Nanobody design against 4-oxalocrotonate tautomerase

The target is a 4-oxalocrotonate tautomerase from Bacteroidota, possibly one domain of the full protein.

Target sequence: MPHIHVKIVGKTDEEKAKLAEALTAAIVNSIGANEANVTVSIEDIEKADWVEKVYKPDIAGHWDQLYKKPGYNPL

Starting nanobody: QVQLQESGGGLVQAGGSLRLSCKASGILLSSLVNTWYRQAPGKERELVALITPRGLIQTVDSVKGRFTISRDNVQNTVYLEMNNLKPEDTAVYYCNALDADIRRDYWGQGTQVTVSS

The target site is mostly helical, comprising V51, E52, Y55 to D58 and A60 to D64, along with strand residue K7 and loop residues N73 and L75. Numbering is sequential along each chain and follows no antibody scheme. All structures and binding outcomes here are computed predictions, not assay results. Each variant edits the template, the best binder so far. The first template is the starting nanobody, which has no reliable bound pose.

1. With L56H/D101N, the binder is expected to bind more tightly. A pose emerges in which H56 in CDR2 rests against target W63, while N101 in CDR3 grazes target H62. An imidazole beside the indole may help, as may removing a negative charge, but the effects cannot be separated. This variant becomes the template.

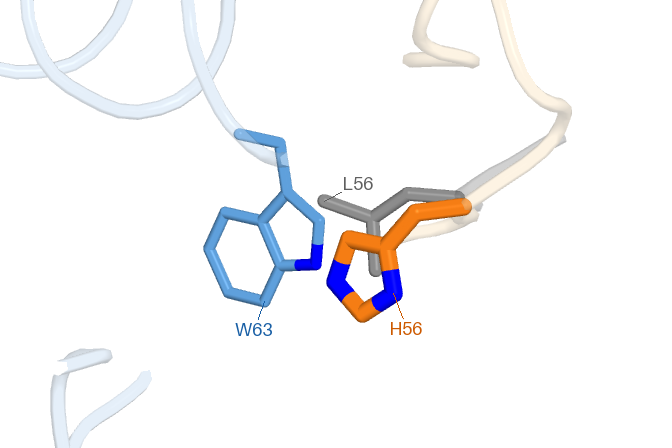
L56H beside target W63, with the old side chain gray, the new one orange and target residues blue. Only one of the repeated predictions is pictured each time, with dashes for its possible hydrogen bonds; some don't hold up in repeat predictions, and the text doesn't count them.

2. V33L, applied to the template, yields a much tighter predicted binder. In CDR1, valine scarcely reaches target K56, A60 and G61, whereas leucine packs against A60 and G61, probably because its extra length fills the space over these small residues. Binder Y37 gains packing and D105 a salt bridge with target K56. Binder T52 shifts from target A60 to W63, and binder R103 loses a hydrogen bond to the target K53 backbone. The edit is kept.

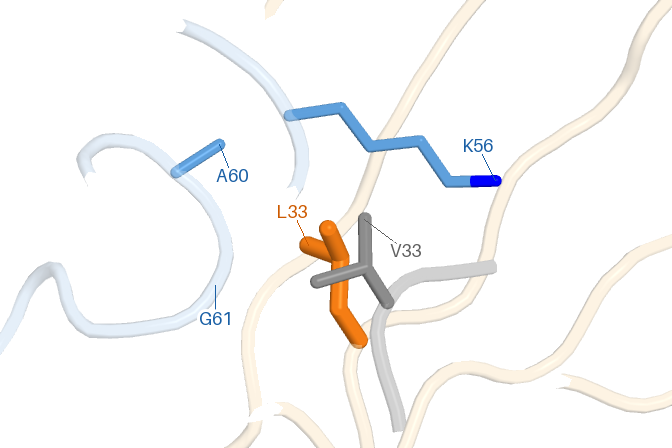
V33L with target K56, A60 and G61.

3. For the L33D/L50T/R54L/N96Y variant, predicted affinity falls sharply, and no reliable pose remains. In the template, binder L33 covers target A60 and G61, L50 meets target L75, R54 lies against target D64, and N96 hydrogen-bonds to target K56. Making hydrophobic contacts polar while disturbing polar ones plausibly undoes the fit. The template stays.

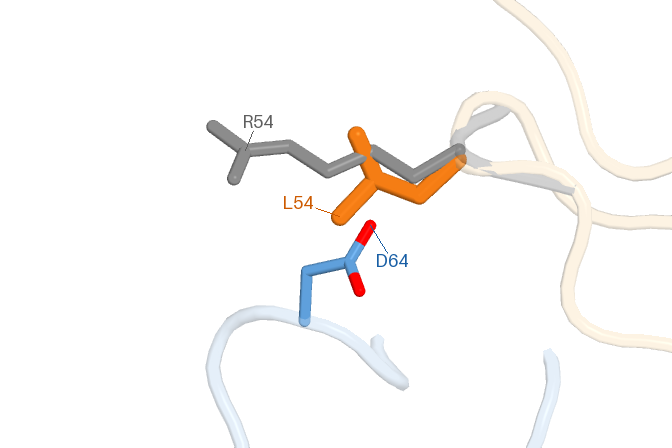
R54L near target D64, with the variant laid onto the template's pose.

4. With T35V/L98V/N101R/D105G, the binder is expected to bind far less tightly and cannot be placed with confidence. Binder T35 and N101 make only marginal contacts in the template, but L98 packs against target K56 and D105 pairs with its charge. Shortening the leucine and removing the carboxylate are thus the likelier causes. The edits are dropped.

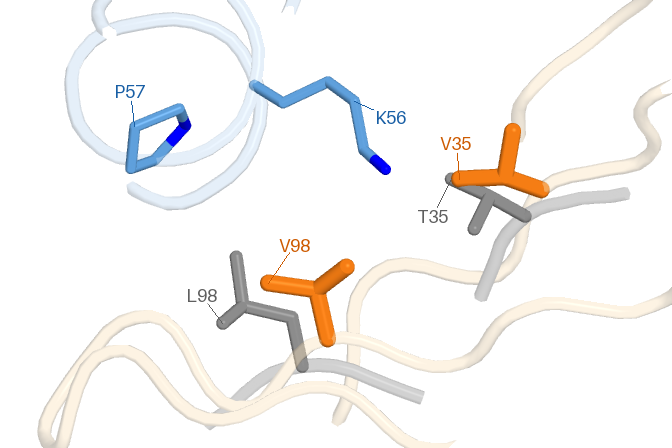
L98V and T35V with target K56 and P57.

5. H56F/A100T yields a much looser binder in the prediction, with no settled pose. In the template, binder H56 contacts target W63, and binder A100 sits against target G61 and H62, its backbone hydrogen-bonded to the latter. Branched threonine may crowd that spot, or phenylalanine may lack a useful polarity of histidine. Neither edit is kept.

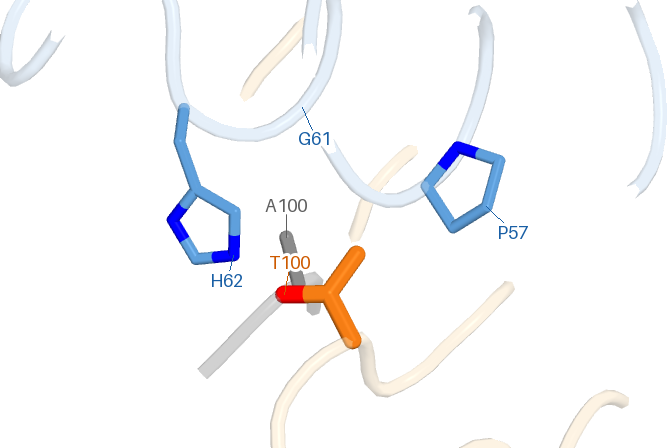
A100T with target P57, G61 and H62.

6. For T59A/N96G/L98A/N101R, computed affinity falls far below the template's. Binder position 59 keeps its backbone hydrogen bond to target N73, and position 101 still only brushes target H62. The changes center on target K56, which loses its hydrogen bond from binder N96 and most of its packing from L98. This suggests that the lysine needs its surrounding partners. The template is unchanged.

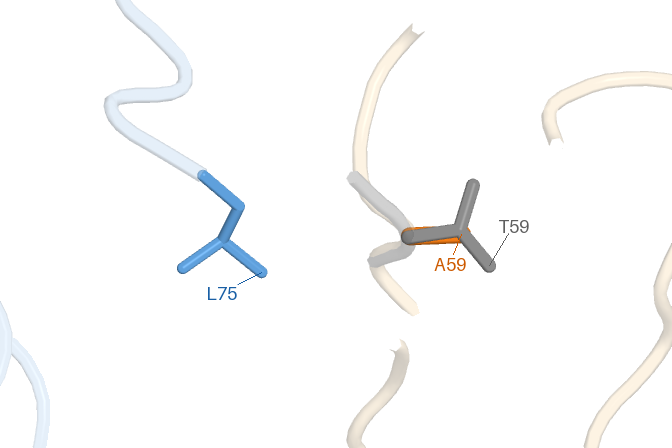
T59A with target L75.

7. With L33V/L98K/R103M/D105S, much weaker binding is expected, and the pose becomes uncertain. The variant reverses the favorable V33L edit and removes the salt bridges from binder R103 to target D58 and from binder D105 to target K56. It also puts a lysine where L98 meets target K56, inviting repulsion. Any relief from removing the charge of R103 near target K7 appears insufficient. The variant is discarded.

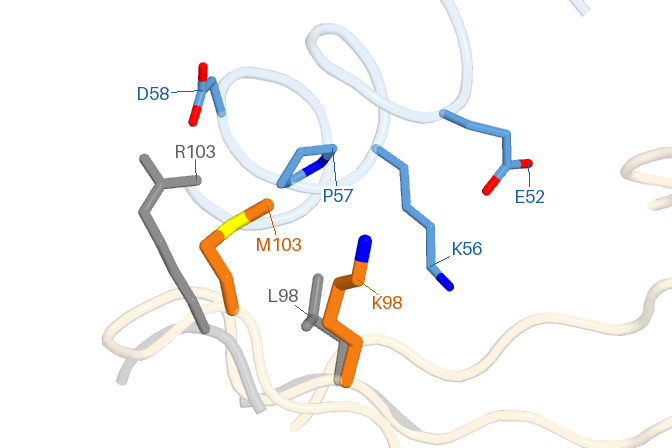
R103M and L98K with target E52, K56, P57 and D58, with the variant laid onto the template's pose.

8. P53Q/I57T/Q58E/D105E yields a tighter modelled binder. Binder Q53 hydrogen-bonds to the backbone of target G61, where proline has no lasting contact. Binder E58 preserves the hydrogen bond and packing with target Y55, E105 preserves the salt bridge to target K56, and position 57 has no steady contact either way. The new hydrogen bond is a plausible contributor, though no edit is isolated. All four enter the template.

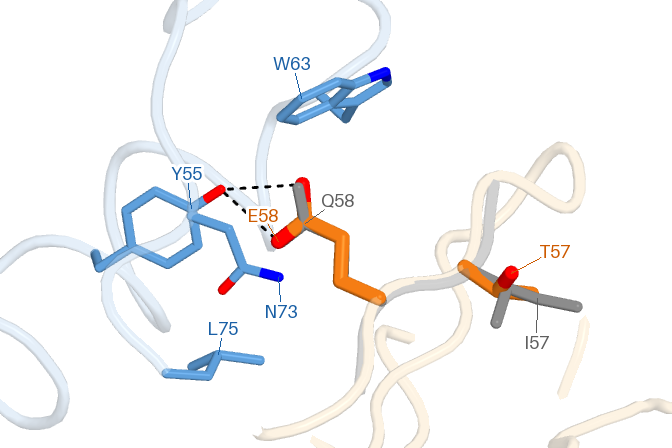
Q58E and I57T with target Y55, W63, N73 and L75.

9. For the H56L/N101T variant, predicted affinity drops steeply. Binder L56 still lies against target W63, and T101 touches target H62 as lightly as asparagine does, but binder T52 loses its packing with W63. Histidine may seat CDR2 better around the tryptophan, although the contacts hardly explain so large a loss. The template stands.

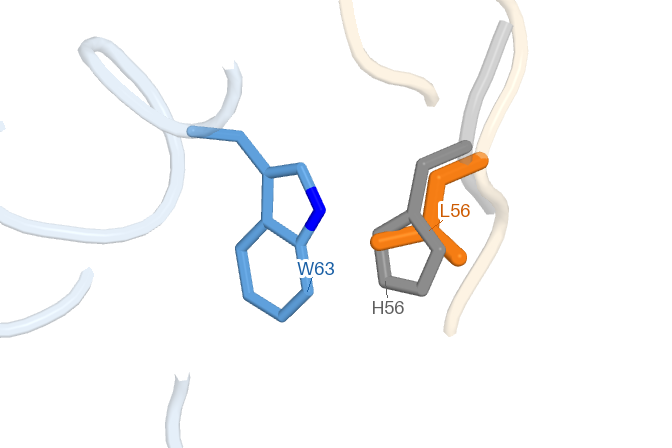
H56L beside target W63.

10. With H56N/E105D, the binder is expected to bind much less tightly. Binder N56 maintains contact with target W63, while the shorter D105 barely reaches target K56 and the salt bridge disappears. Aspartate does form that bridge in an earlier template, so its reach seems to depend on context, and losing the histidine ring may also matter. Both edits are dropped.

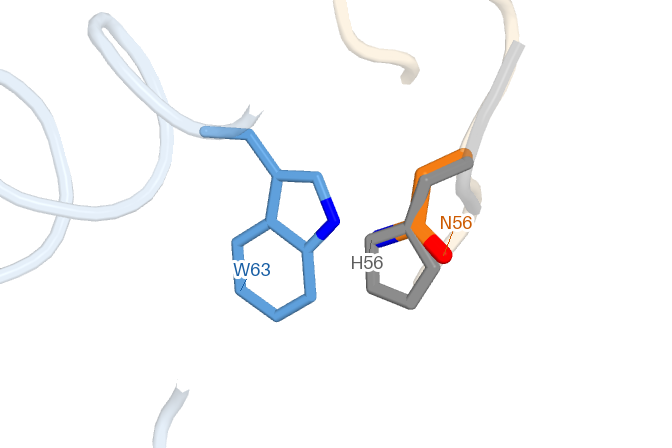
H56N beside target W63.

11. T52I, applied alone, yields a looser predicted binder. Isoleucine retains the contact with target W63 and adds one with target A60, while the backbone of binder A100 loses its hydrogen bond to target H62. The larger side chain may nudge the binder out of its preferred position despite the extra packing. The template keeps T52.

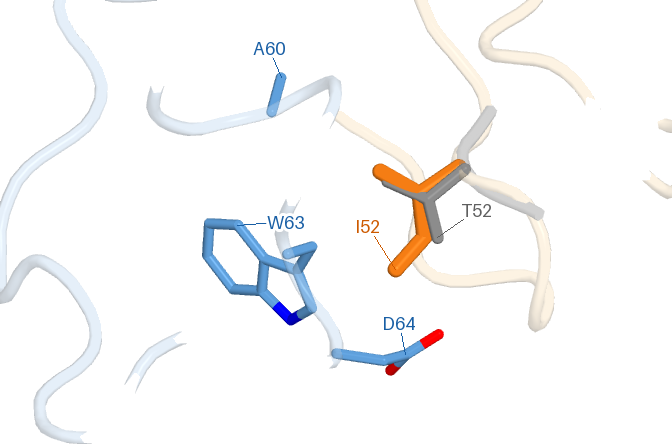
T52I with target A60, W63 and D64.

12. For Q53K/H56R, modelled affinity falls. Binder K53 only skims target G61, without glutamine's hydrogen bond. Binder R56 still meets target W63, but T52 no longer does, and binder T59 loses its backbone bond to target N73. Two long cationic side chains may unsettle CDR2. Neither is carried forward.

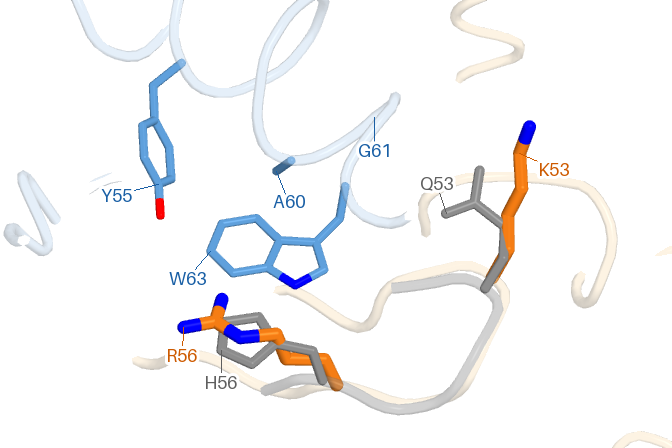
H56R and Q53K with target Y55, A60, G61 and W63.

13. With Q53P/H56L/E58Q/A100S, binding is expected to be far weaker. Proline forfeits the hydrogen bond from binder Q53 to target G61, while binder L56 and Q58 keep their contacts with target W63 and Y55, respectively. Binder S100 still packs against target G61 and H62, trading its backbone bond to H62 for bonds to the target backbone at P57 and G61. These apparently do not offset the combined changes, and the template stays.

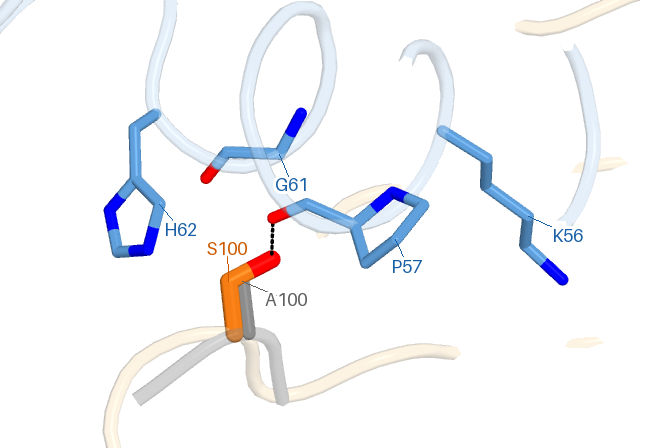
A100S with target K56, P57, G61 and H62.

14. T52V yields a binder predicted to be about equivalent to the template. Valine, close to threonine in shape, also rests on target W63, and binder R54 gains a backbone hydrogen bond to target D64. The bond from binder A100 to target H62 is lost, as with T52I, so that loss alone is unlikely to explain isoleucine's penalty. Size seems to matter more here than the hydroxyl. The template retains T52.

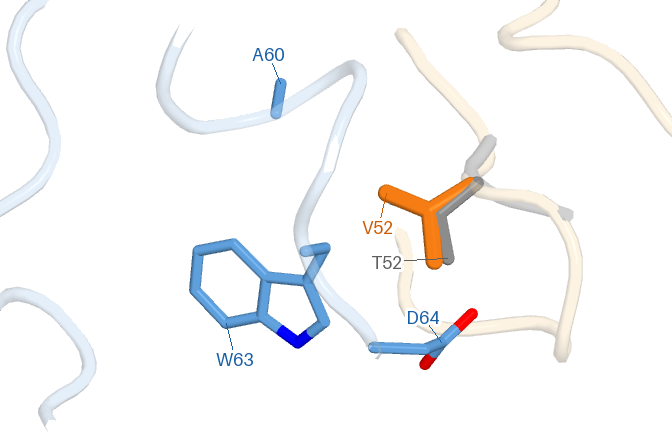
T52V with target A60, W63 and D64.

15. For the E58F/A100I variant, computed affinity falls sharply. Binder F58 gives up glutamate's hydrogen bond and packing with target Y55 and lies against target A60, W63 and L75 instead. Binder I100 stays on target G61 and H62 without the backbone bond. Although binder H56 gains a hydrogen bond to target D64, binder L33, Y37 and L50 lose packing with target A60, K56 and L75, respectively. The added bulk may displace these established contacts. The variant is set aside.

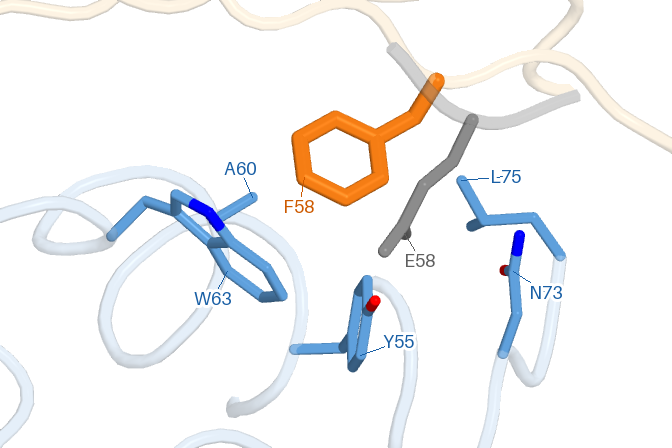
E58F with target Y55, A60, W63, N73 and L75.

16. With T35Y, the binder is expected to bind far less tightly, and no dependable pose is found. Binder T35 only grazes target K56, but several other binder side chains converge on that lysine, probably leaving no room for an aromatic ring. The edit is not kept.

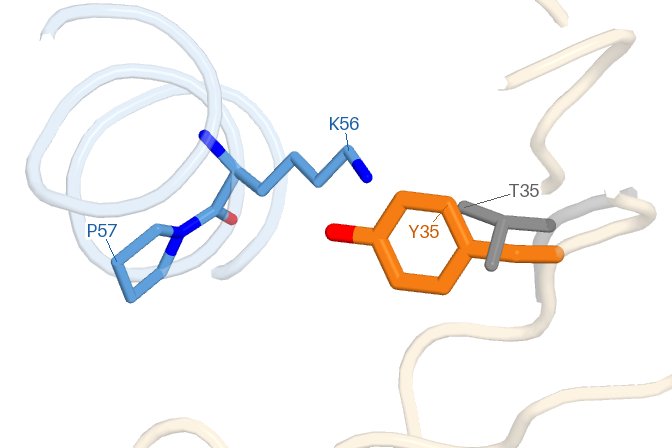
T35Y with target K56 and P57.

The best design overall is variant 8, which carries V33L/P53Q/L56H/I57T/Q58E/D101N/D105E. It is predicted to bind far more tightly than the start, and its modelled interface is moderately confident.

Final sequence: QVQLQESGGGLVQAGGSLRLSCKASGILLSSLLNTWYRQAPGKERELVALITQRGHTETVDSVKGRFTISRDNVQNTVYLEMNNLKPEDTAVYYCNALDANIRREYWGQGTQVTVSS

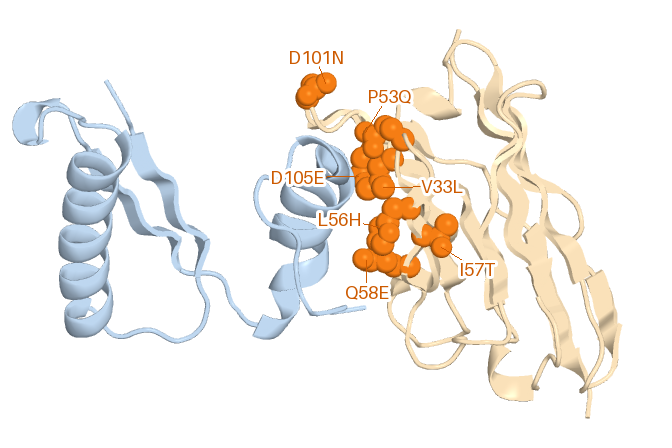
The whole final complex, with the target pale blue, the binder pale orange and side chains that differ from the start as orange spheres.

The predictions favor a binder that surrounds target K56, with an acid at binder position 105, hydrogen-bonding partners at Y37 and N96, and leucines at 33 and 98. Leucine at 33, which also covers target A60 and G61, is the only gain traced to a single edit. In CDR3, a small A100 fits against target G61 and H62, and R103 pairs with target D58.

In CDR2, the favored arrangement sets histidine at 56 and threonine or valine at 52 against target W63. Every variant replacing that histidine fares worse, though each carries other edits. Binder Q53 bonds to the target G61 backbone, R54 pairs with target D64, and a polar side chain at 58 bonds to target Y55. Hydrophobic binder residues L47, L50 and V60 gather around target L75.

The predictions disfavor tyrosine at binder position 35 and isoleucine at 52, probably for their bulk. Less directly, from combined edits, they argue against large hydrophobic residues at binder positions 58 and 100, and against stripping away the partners of target K56.